# Editing a helical minibinder against a bacterial HIT domain-containing protein

Let's begin with the surface the binder covered. On this bacterial HIT domain-containing protein, it took in a short, largely hydrophobic helix near the N-terminus, the loops on either side, and loops from farther along the chain. The starting binder, 86 residues long, lay across it using mainly its first and third helices.

Target sequence: MNTKTVFQQIINKEIPSNIIYEDQLCIIIEDISPQAPIHYLAIPKKMIKGISDLNDNEDKDILGHMMISIKNQMTKMNINDYRLVINNGSEAGQTVFHLHIHILANRTLGWPPG

Starting binder: GRSRRELRREIRSAAAQLKYVFKLAARESGLDSSDFDDFGPTPGSVENAYADVKARVDPEIFKKAEEPIKEYYEELKELLEEEEAQ

Predicted starting complex, target first:
């Protein structure tokens, strides 16, 4: 029985999603439940359950790559103001245990968060 | 074995993922996926979303994606019942 996360299924093209960007290391998709006019998810293709599960020796490059990919997409789309959110653990609001970075834009975002 | 807290966490995660799949199915069927925004990741919320989606969408669209997550969700509920019976 395959217990892949929904994000793994999207990465494997087993179910459709609105793909904003994709390369060999990561994918950026629209969130199905947007909380802002722009709400994307940046997701590594390597299975990493959350930020606390990053491997010190292996995962620096993929995280750096994802941050640069996000920046490049925001620039390409002429989006100058955005917030990145990573929820780690269920108490912080993580519900899919496959690392993902929320990208929120195109509205005023409140402070404090949460 | 998993603790009761860990099992509840995994159950909530499986429920949230089923909600995500159902919202995708709704959008692909021309329905408004925001109709499902109020469902939480609790077991009761999953059961309500499942009934609503099956009534409104072609079940073949996302049947393959739903099946393993639903099986995992039900396995976790069974394990939690066993832990609570001890």
């Amino acid at each position: 029985m395959n217990t892949k996360t929904v994000f793994q299924q999207i990465i494997n093209k087993e179910i459709p999603s609105n793909i904003i960007y994709e390369d060999q290391l990561c994918i950026i998709i629209e969130d199905i439940s947007p909380q802002a006019p722009i709400h994307y998810l940046a997701i590594p293709k390597k299975m990493i359950k959350g930020i606390s599960d990053l491997n010190d020796n292996e995962d620096k490059d993929i995280l750096g790559h994802m941050m640069i990919s996000i920046k490049n997409q925001m620039t390409k789309m002429n989006i100058n103001d955005y917030r990145l959110v990573i929820n780690n653990g269920s108490e912080a609001g993580q519900t899919v245990f496959h690392l993902h970075i929320h990208i929120l834009a195109n509205r005023t975002l409140g402070w404090p968060p949460g | 074995g998993r603790s009761r807290r860990e099992l509840r966490r995994e159950i909530r995660s499986a429920a949230a993922q089923l909600k995500y799949v159902f919202k995708l199915a709704a959008r692909e069927s021309g329905l408004d996926s925001s109709d499902f925004d109020d469902f939480g990741p609790t077991p009761g919320s999953v059961e309500n979303a499942y009934a609503d989606v099956k009534a409104r969408v072609d079940p073949e669209i996302f049947k393959k994606a739903e099946e393993p997550i639903k099986e995992y969700y039900e396995e976790l509920k069974e394990l939690l019942e066993e832990e609570e019976a001890q």

Every structure and every verdict on binding here came from computation, not from experiment. Each candidate was built on the baseline, the best design up to that point, and compared with it.

## Y20V

Our first candidate, Y20V, scored about level with the starting design. In the binder's first helix, Y20 had rested against target V6, F7 and I32 and hydrogen-bonded to the I32 backbone. Valine kept only the packing on V6 and I32, suggesting that the ring and hydroxyl were dispensable. The baseline stayed.

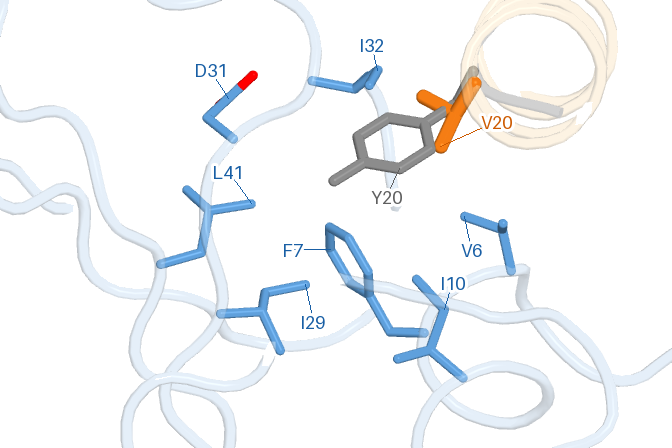
Y20V beside target V6, F7 and I32, with the old side chain gray, the new one orange and target residues blue. In every panel, a dashed line is a polar contact in that particular model; the description keeps to bonds found in a majority of the models.

## Q17R

With Q17R, the modelled interaction got far weaker. Q17, also in the first helix, had hydrogen-bonded to the backbone of target V6 and nestled against V6 and V96. The arginine candidate could not be placed with confidence, so we can only suspect that a long, charged side chain fitted poorly. It was dropped.

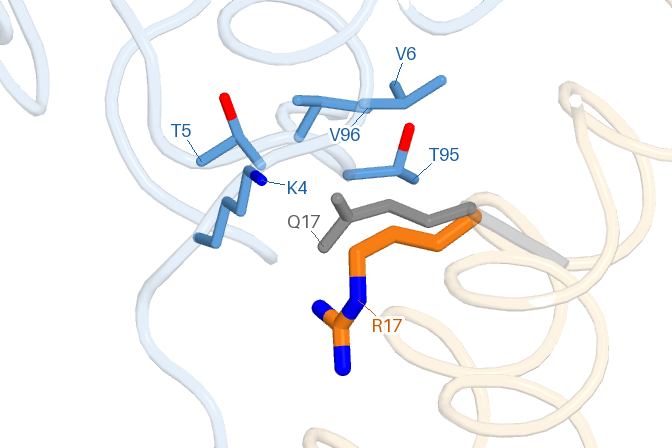
Q17R with target T5, V6 and V96.

## E81A

E81A was predicted to strengthen binding and became the baseline. Neither residue at this third-helix position touched the target consistently. Elsewhere, binder Y72 gained hydrogen bonds to the target's K4 and V6 backbone, and binder P68 met target Q9. Binder F62 left target I15 and P16, and Q17 stopped packing against V6. The third helix may have resettled, though the contacts do not say why.

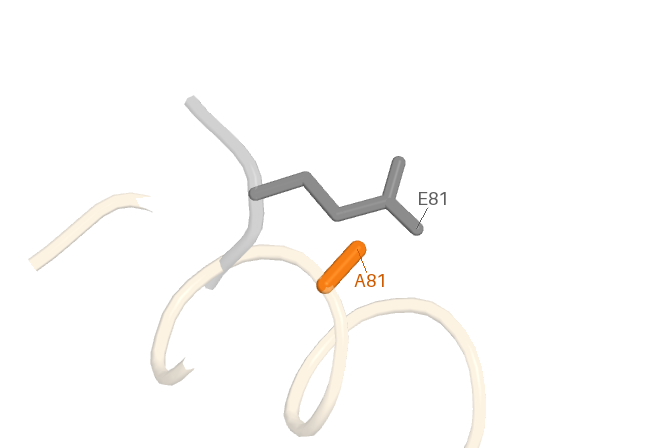
E81A, with the old binder laid onto the new pose and no target residue near enough to draw.

## Y72H

Y72H scored far above that baseline and was carried forward alongside E81A. Histidine gave up the tyrosine's backbone hydrogen bonds, but kept its contact with target T3 and its hydrogen bond to Q9, and now packed against Q9 too. Binder V21 also reached target I15, P68 reached E14, and Y20 bonded to the I32 backbone. Perhaps the smaller polar ring let both helices seat better.

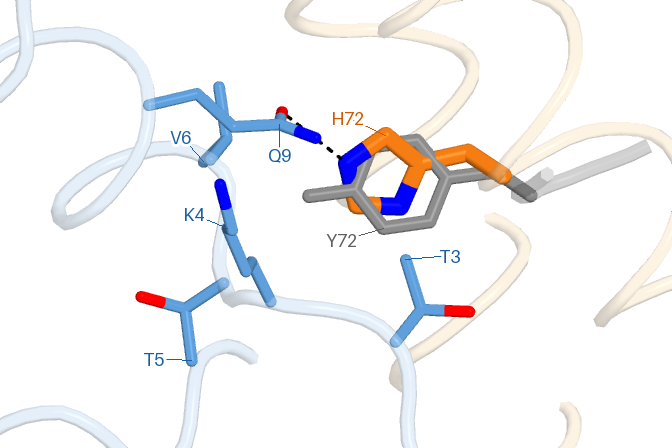
Y72H among target T3, K4, V6 and Q9.

## A65V

A65V made little difference to predicted binding and was not kept. Both side chains leaned from the third helix onto target I15. Binder Y20 gained target I10 but lost its backbone bond, while binder V21 and L24 slipped off V6 and I10, respectively. The extra bulk seemed only to reshuffle the packing.

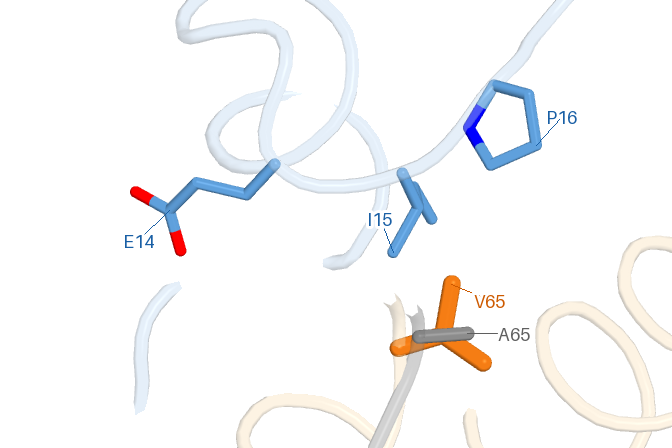
A65V next to target E14, I15 and P16.

## K64R

For K64R, the modelled interaction was essentially unchanged, as was the baseline. Lysine and arginine are both positive, and each only grazed target E14, so there was probably little to gain. Farther away, binder R9 lost touch with target S90.

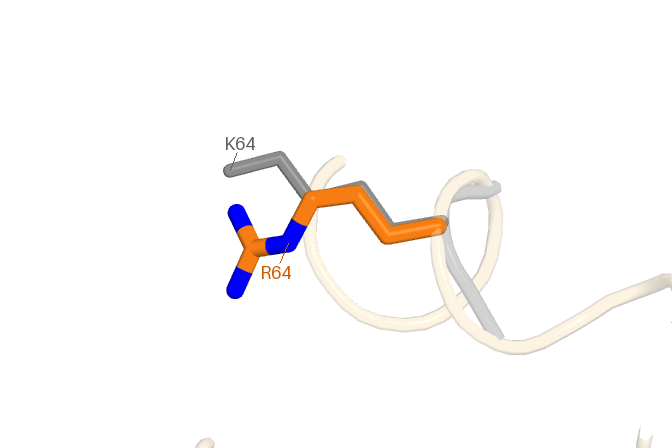
K64R, with no target residue near enough to draw.

## E28L

E28L was predicted to weaken binding and was set aside. Like the glutamate, leucine lay against target P16 from the first helix, so the added hydrophobicity found no new partner. Binder Y20 lost its bond to the I32 backbone, but that also happened harmlessly with A65V. The contacts leave this decline unexplained.

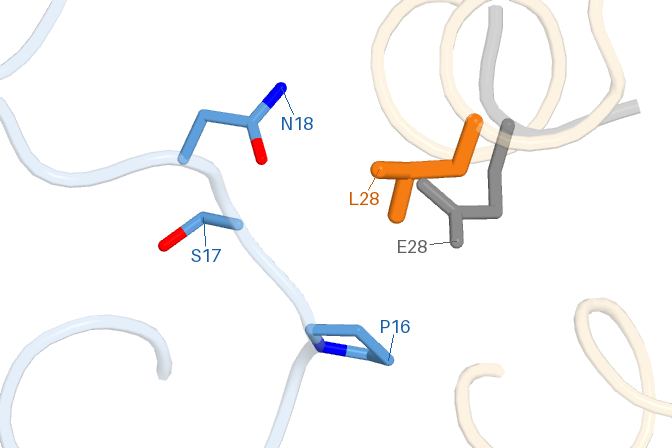
E28L near target P16, S17 and N18.

## E71F

E71F scored on a par with the baseline and was not adopted. In the third helix, E71 had hydrogen-bonded to target Q9 while sitting near the like charge of target E14. Phenylalanine gave up the bond, removed that repulsion and packed against target K4, while binder Q17 regained its packing on V6. Gains and losses plausibly cancelled.

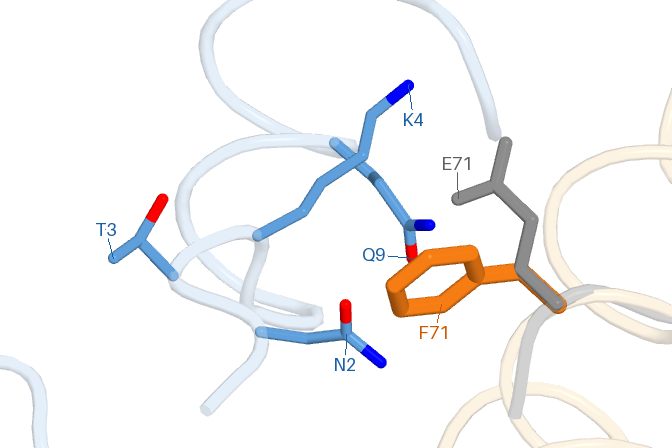
E71F with target T3, K4 and Q9.

## E75D

Predicted binding held steady with E75D, so glutamate stayed. Both acids, late in the third helix, only brushed target M1 and T3. Shortening such a peripheral side chain apparently mattered little.

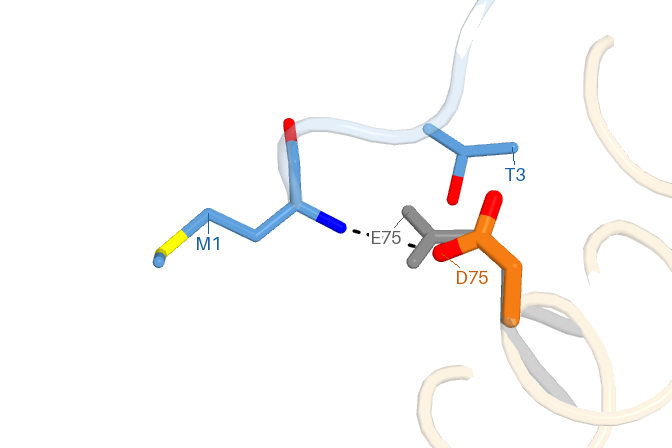
E75D beside target M1 and T3.

## P68F

P68F fell below the baseline and was discarded. The compact third-helix proline had fitted against target Q9, E14 and I15. Phenylalanine kept Q9 but traded E14 and I15 for T5 and V6. That suggests the larger ring could not use the proline's niche, and added packing between binder K23 and target S33 did not compensate.

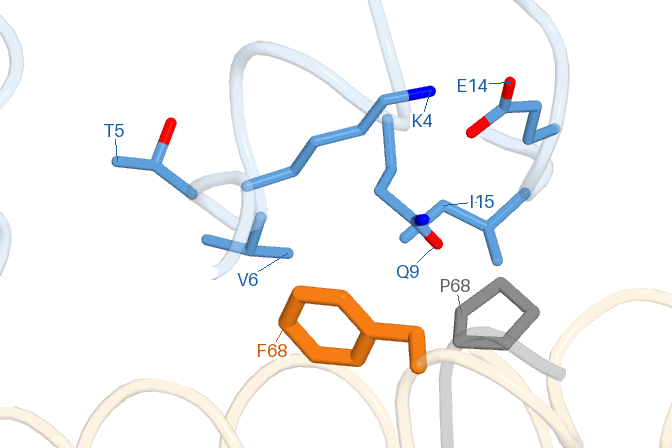
P68F among target T5, V6, Q9, E14 and I15.

## R9N

R9N left the modelled interaction about where it was, and arginine was retained. From early in the first helix, R9 had reached target S90 and F97, whereas the shorter asparagine reached only S90. Neither the charge nor that F97 contact appeared essential.

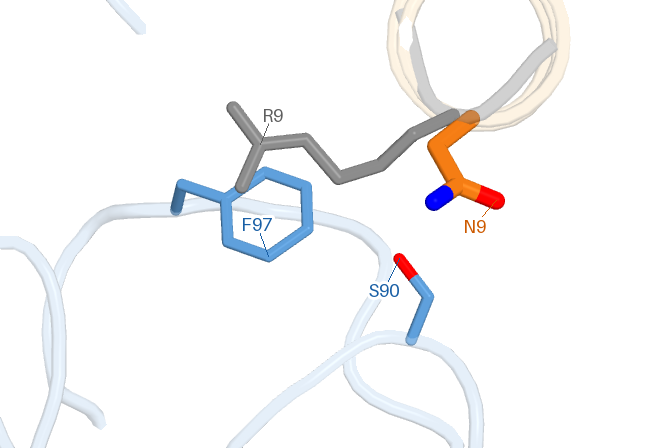
R9N with target S90 and F97.

## Q17M

Q17M scored far below the baseline and was rejected. Methionine kept target V96 and added packing on T5 and V6, but without an amide it lost the hydrogen bond to the V6 backbone. Binder Y20 lost its backbone bond too. Hydrophobic contact seemed a poor substitute for the glutamine's polar anchor.

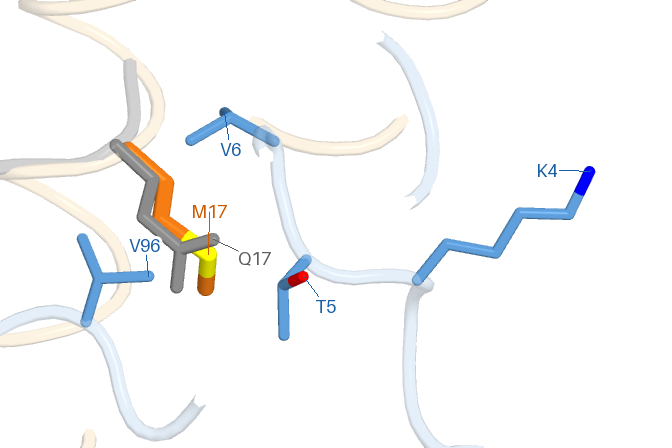
Q17M against target T5, V6 and V96.

## Q17Y

A large drop in predicted binding came with Q17Y, which was also left behind. Tyrosine touched target T5, V6 and V96 but, despite its hydroxyl, did not preserve the backbone bond. Binder R9, Y20 and V21 each lost a contact, although Y20 gained target I10. Together with arginine and methionine, this suggested that the site needed an amide of glutamine's size.

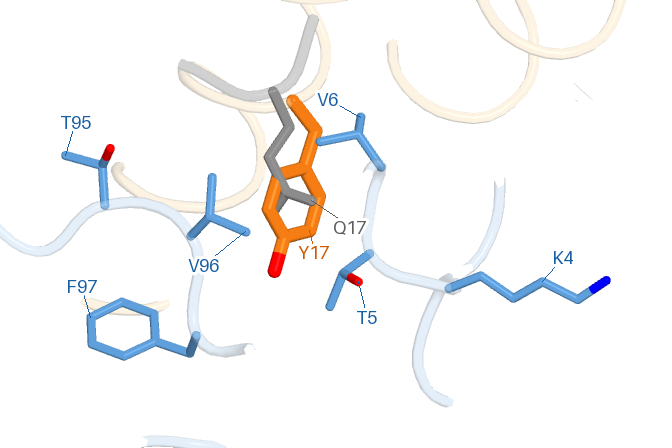
Q17Y surrounded by target T5, V6, V96 and F97.

## H72F

The modelled interaction got weaker with H72F, so histidine remained. Phenylalanine spread across target T3, T5, V6 and Q9 but could not hydrogen-bond to Q9, and binder P68 lost target E14. Remember that tyrosine had made the Q9 bond and still scored below histidine. Ring size therefore probably mattered as well as polarity.

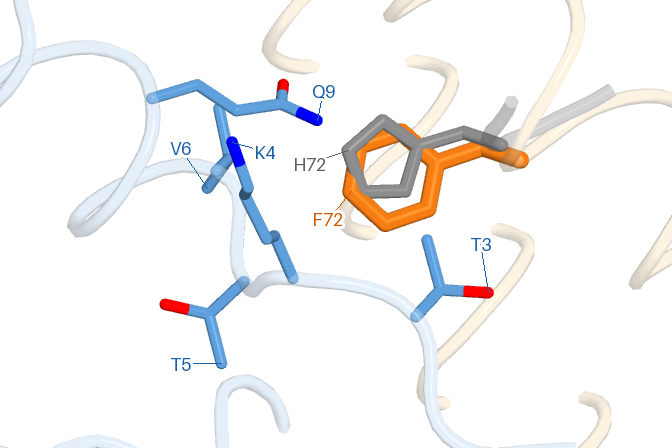
H72F with target T3, T5, V6 and Q9.

## S13Q

S13Q was predicted to weaken binding sharply and was not kept. In the first helix, S13 had hydrogen-bonded to the backbone of target T95 while touching F97. Glutamine held only F97. Binder R9 lost F97 and Y20 lost its backbone bond, though Q17 gained target T5. Glutamine was likely too long for so close an approach.

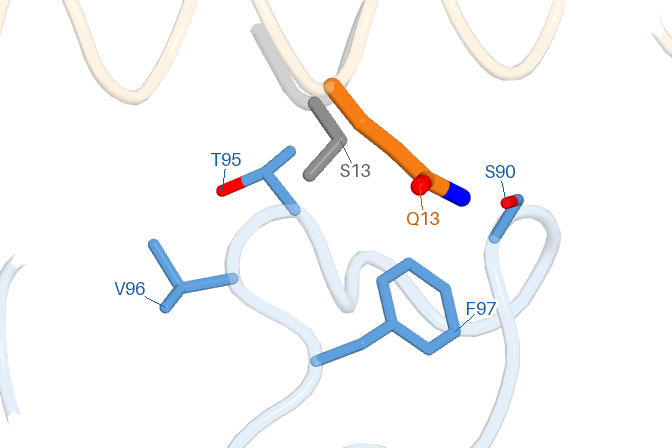
S13Q near target T95, V96 and F97.

## Y20M

Y20M scored above the baseline and replaced it. Methionine kept the tyrosine's packing on target V6, F7 and I32 without the hydrogen bond to the I32 backbone. A flexible nonpolar chain may mould to this patch better than a rigid ring. Valine, tried on the starting design, had missed F7 and merely broken even.

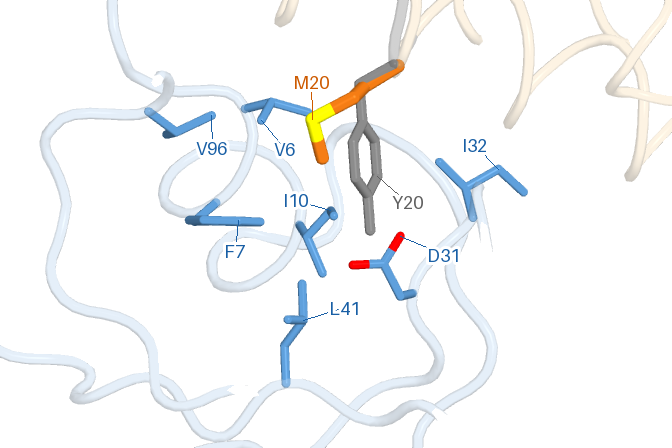
Y20M against target V6, F7 and I32.

## The final design and what the target wants

The best design overall was Y20M+Y72H+E81A. It scored far above the start, with a confidently predicted interface.

Final binder: GRSRRELRREIRSAAAQLKMVFKLAARESGLDSSDFDDFGPTPGSVENAYADVKARVDPEIFKKAEEPIKEHYEELKELLAEEEAQ

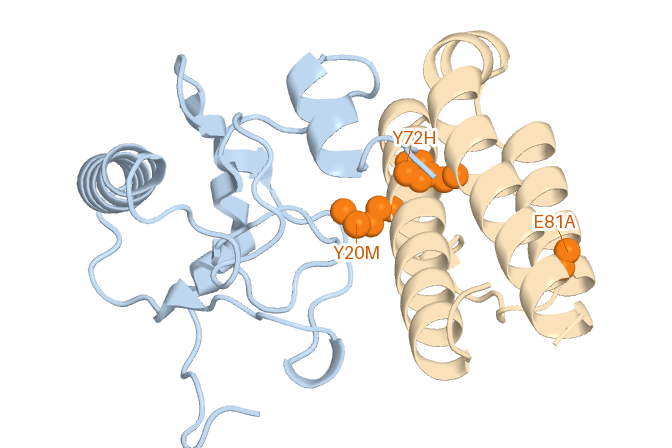
The final complex, with the target pale blue, the binder pale orange and the side chains that differ from the start as orange spheres.

So what did the predictions favor? In the binder's first helix, they favored precisely sized polar residues facing the target's backbone: serine at 13 for T95 and glutamine at 17 for V6. Beside these, they preferred flexible, hydrophobic methionine at 20, covering target V6, F7 and I32. Binder V21 and L24 extended that packing to target I15, while K23 hydrogen-bonded to target S33 and R27 formed a salt bridge with target E30, though none of these positions was varied.

In the third helix, the predictions favored compact proline at 68 and a small, hydrogen-bonding ring at 72, both against target Q9. Alanine at 81 helped for reasons that remained unclear. Binder positions 9, 64, 65, 71 and 75 tolerated the substitutions tried.

The models argued against lengthening S13, replacing Q17, putting leucine at 28, or placing large aromatic rings at 68 or 72. On this surface, they generally preferred a close fit with well-placed hydrogen bonds over added bulk.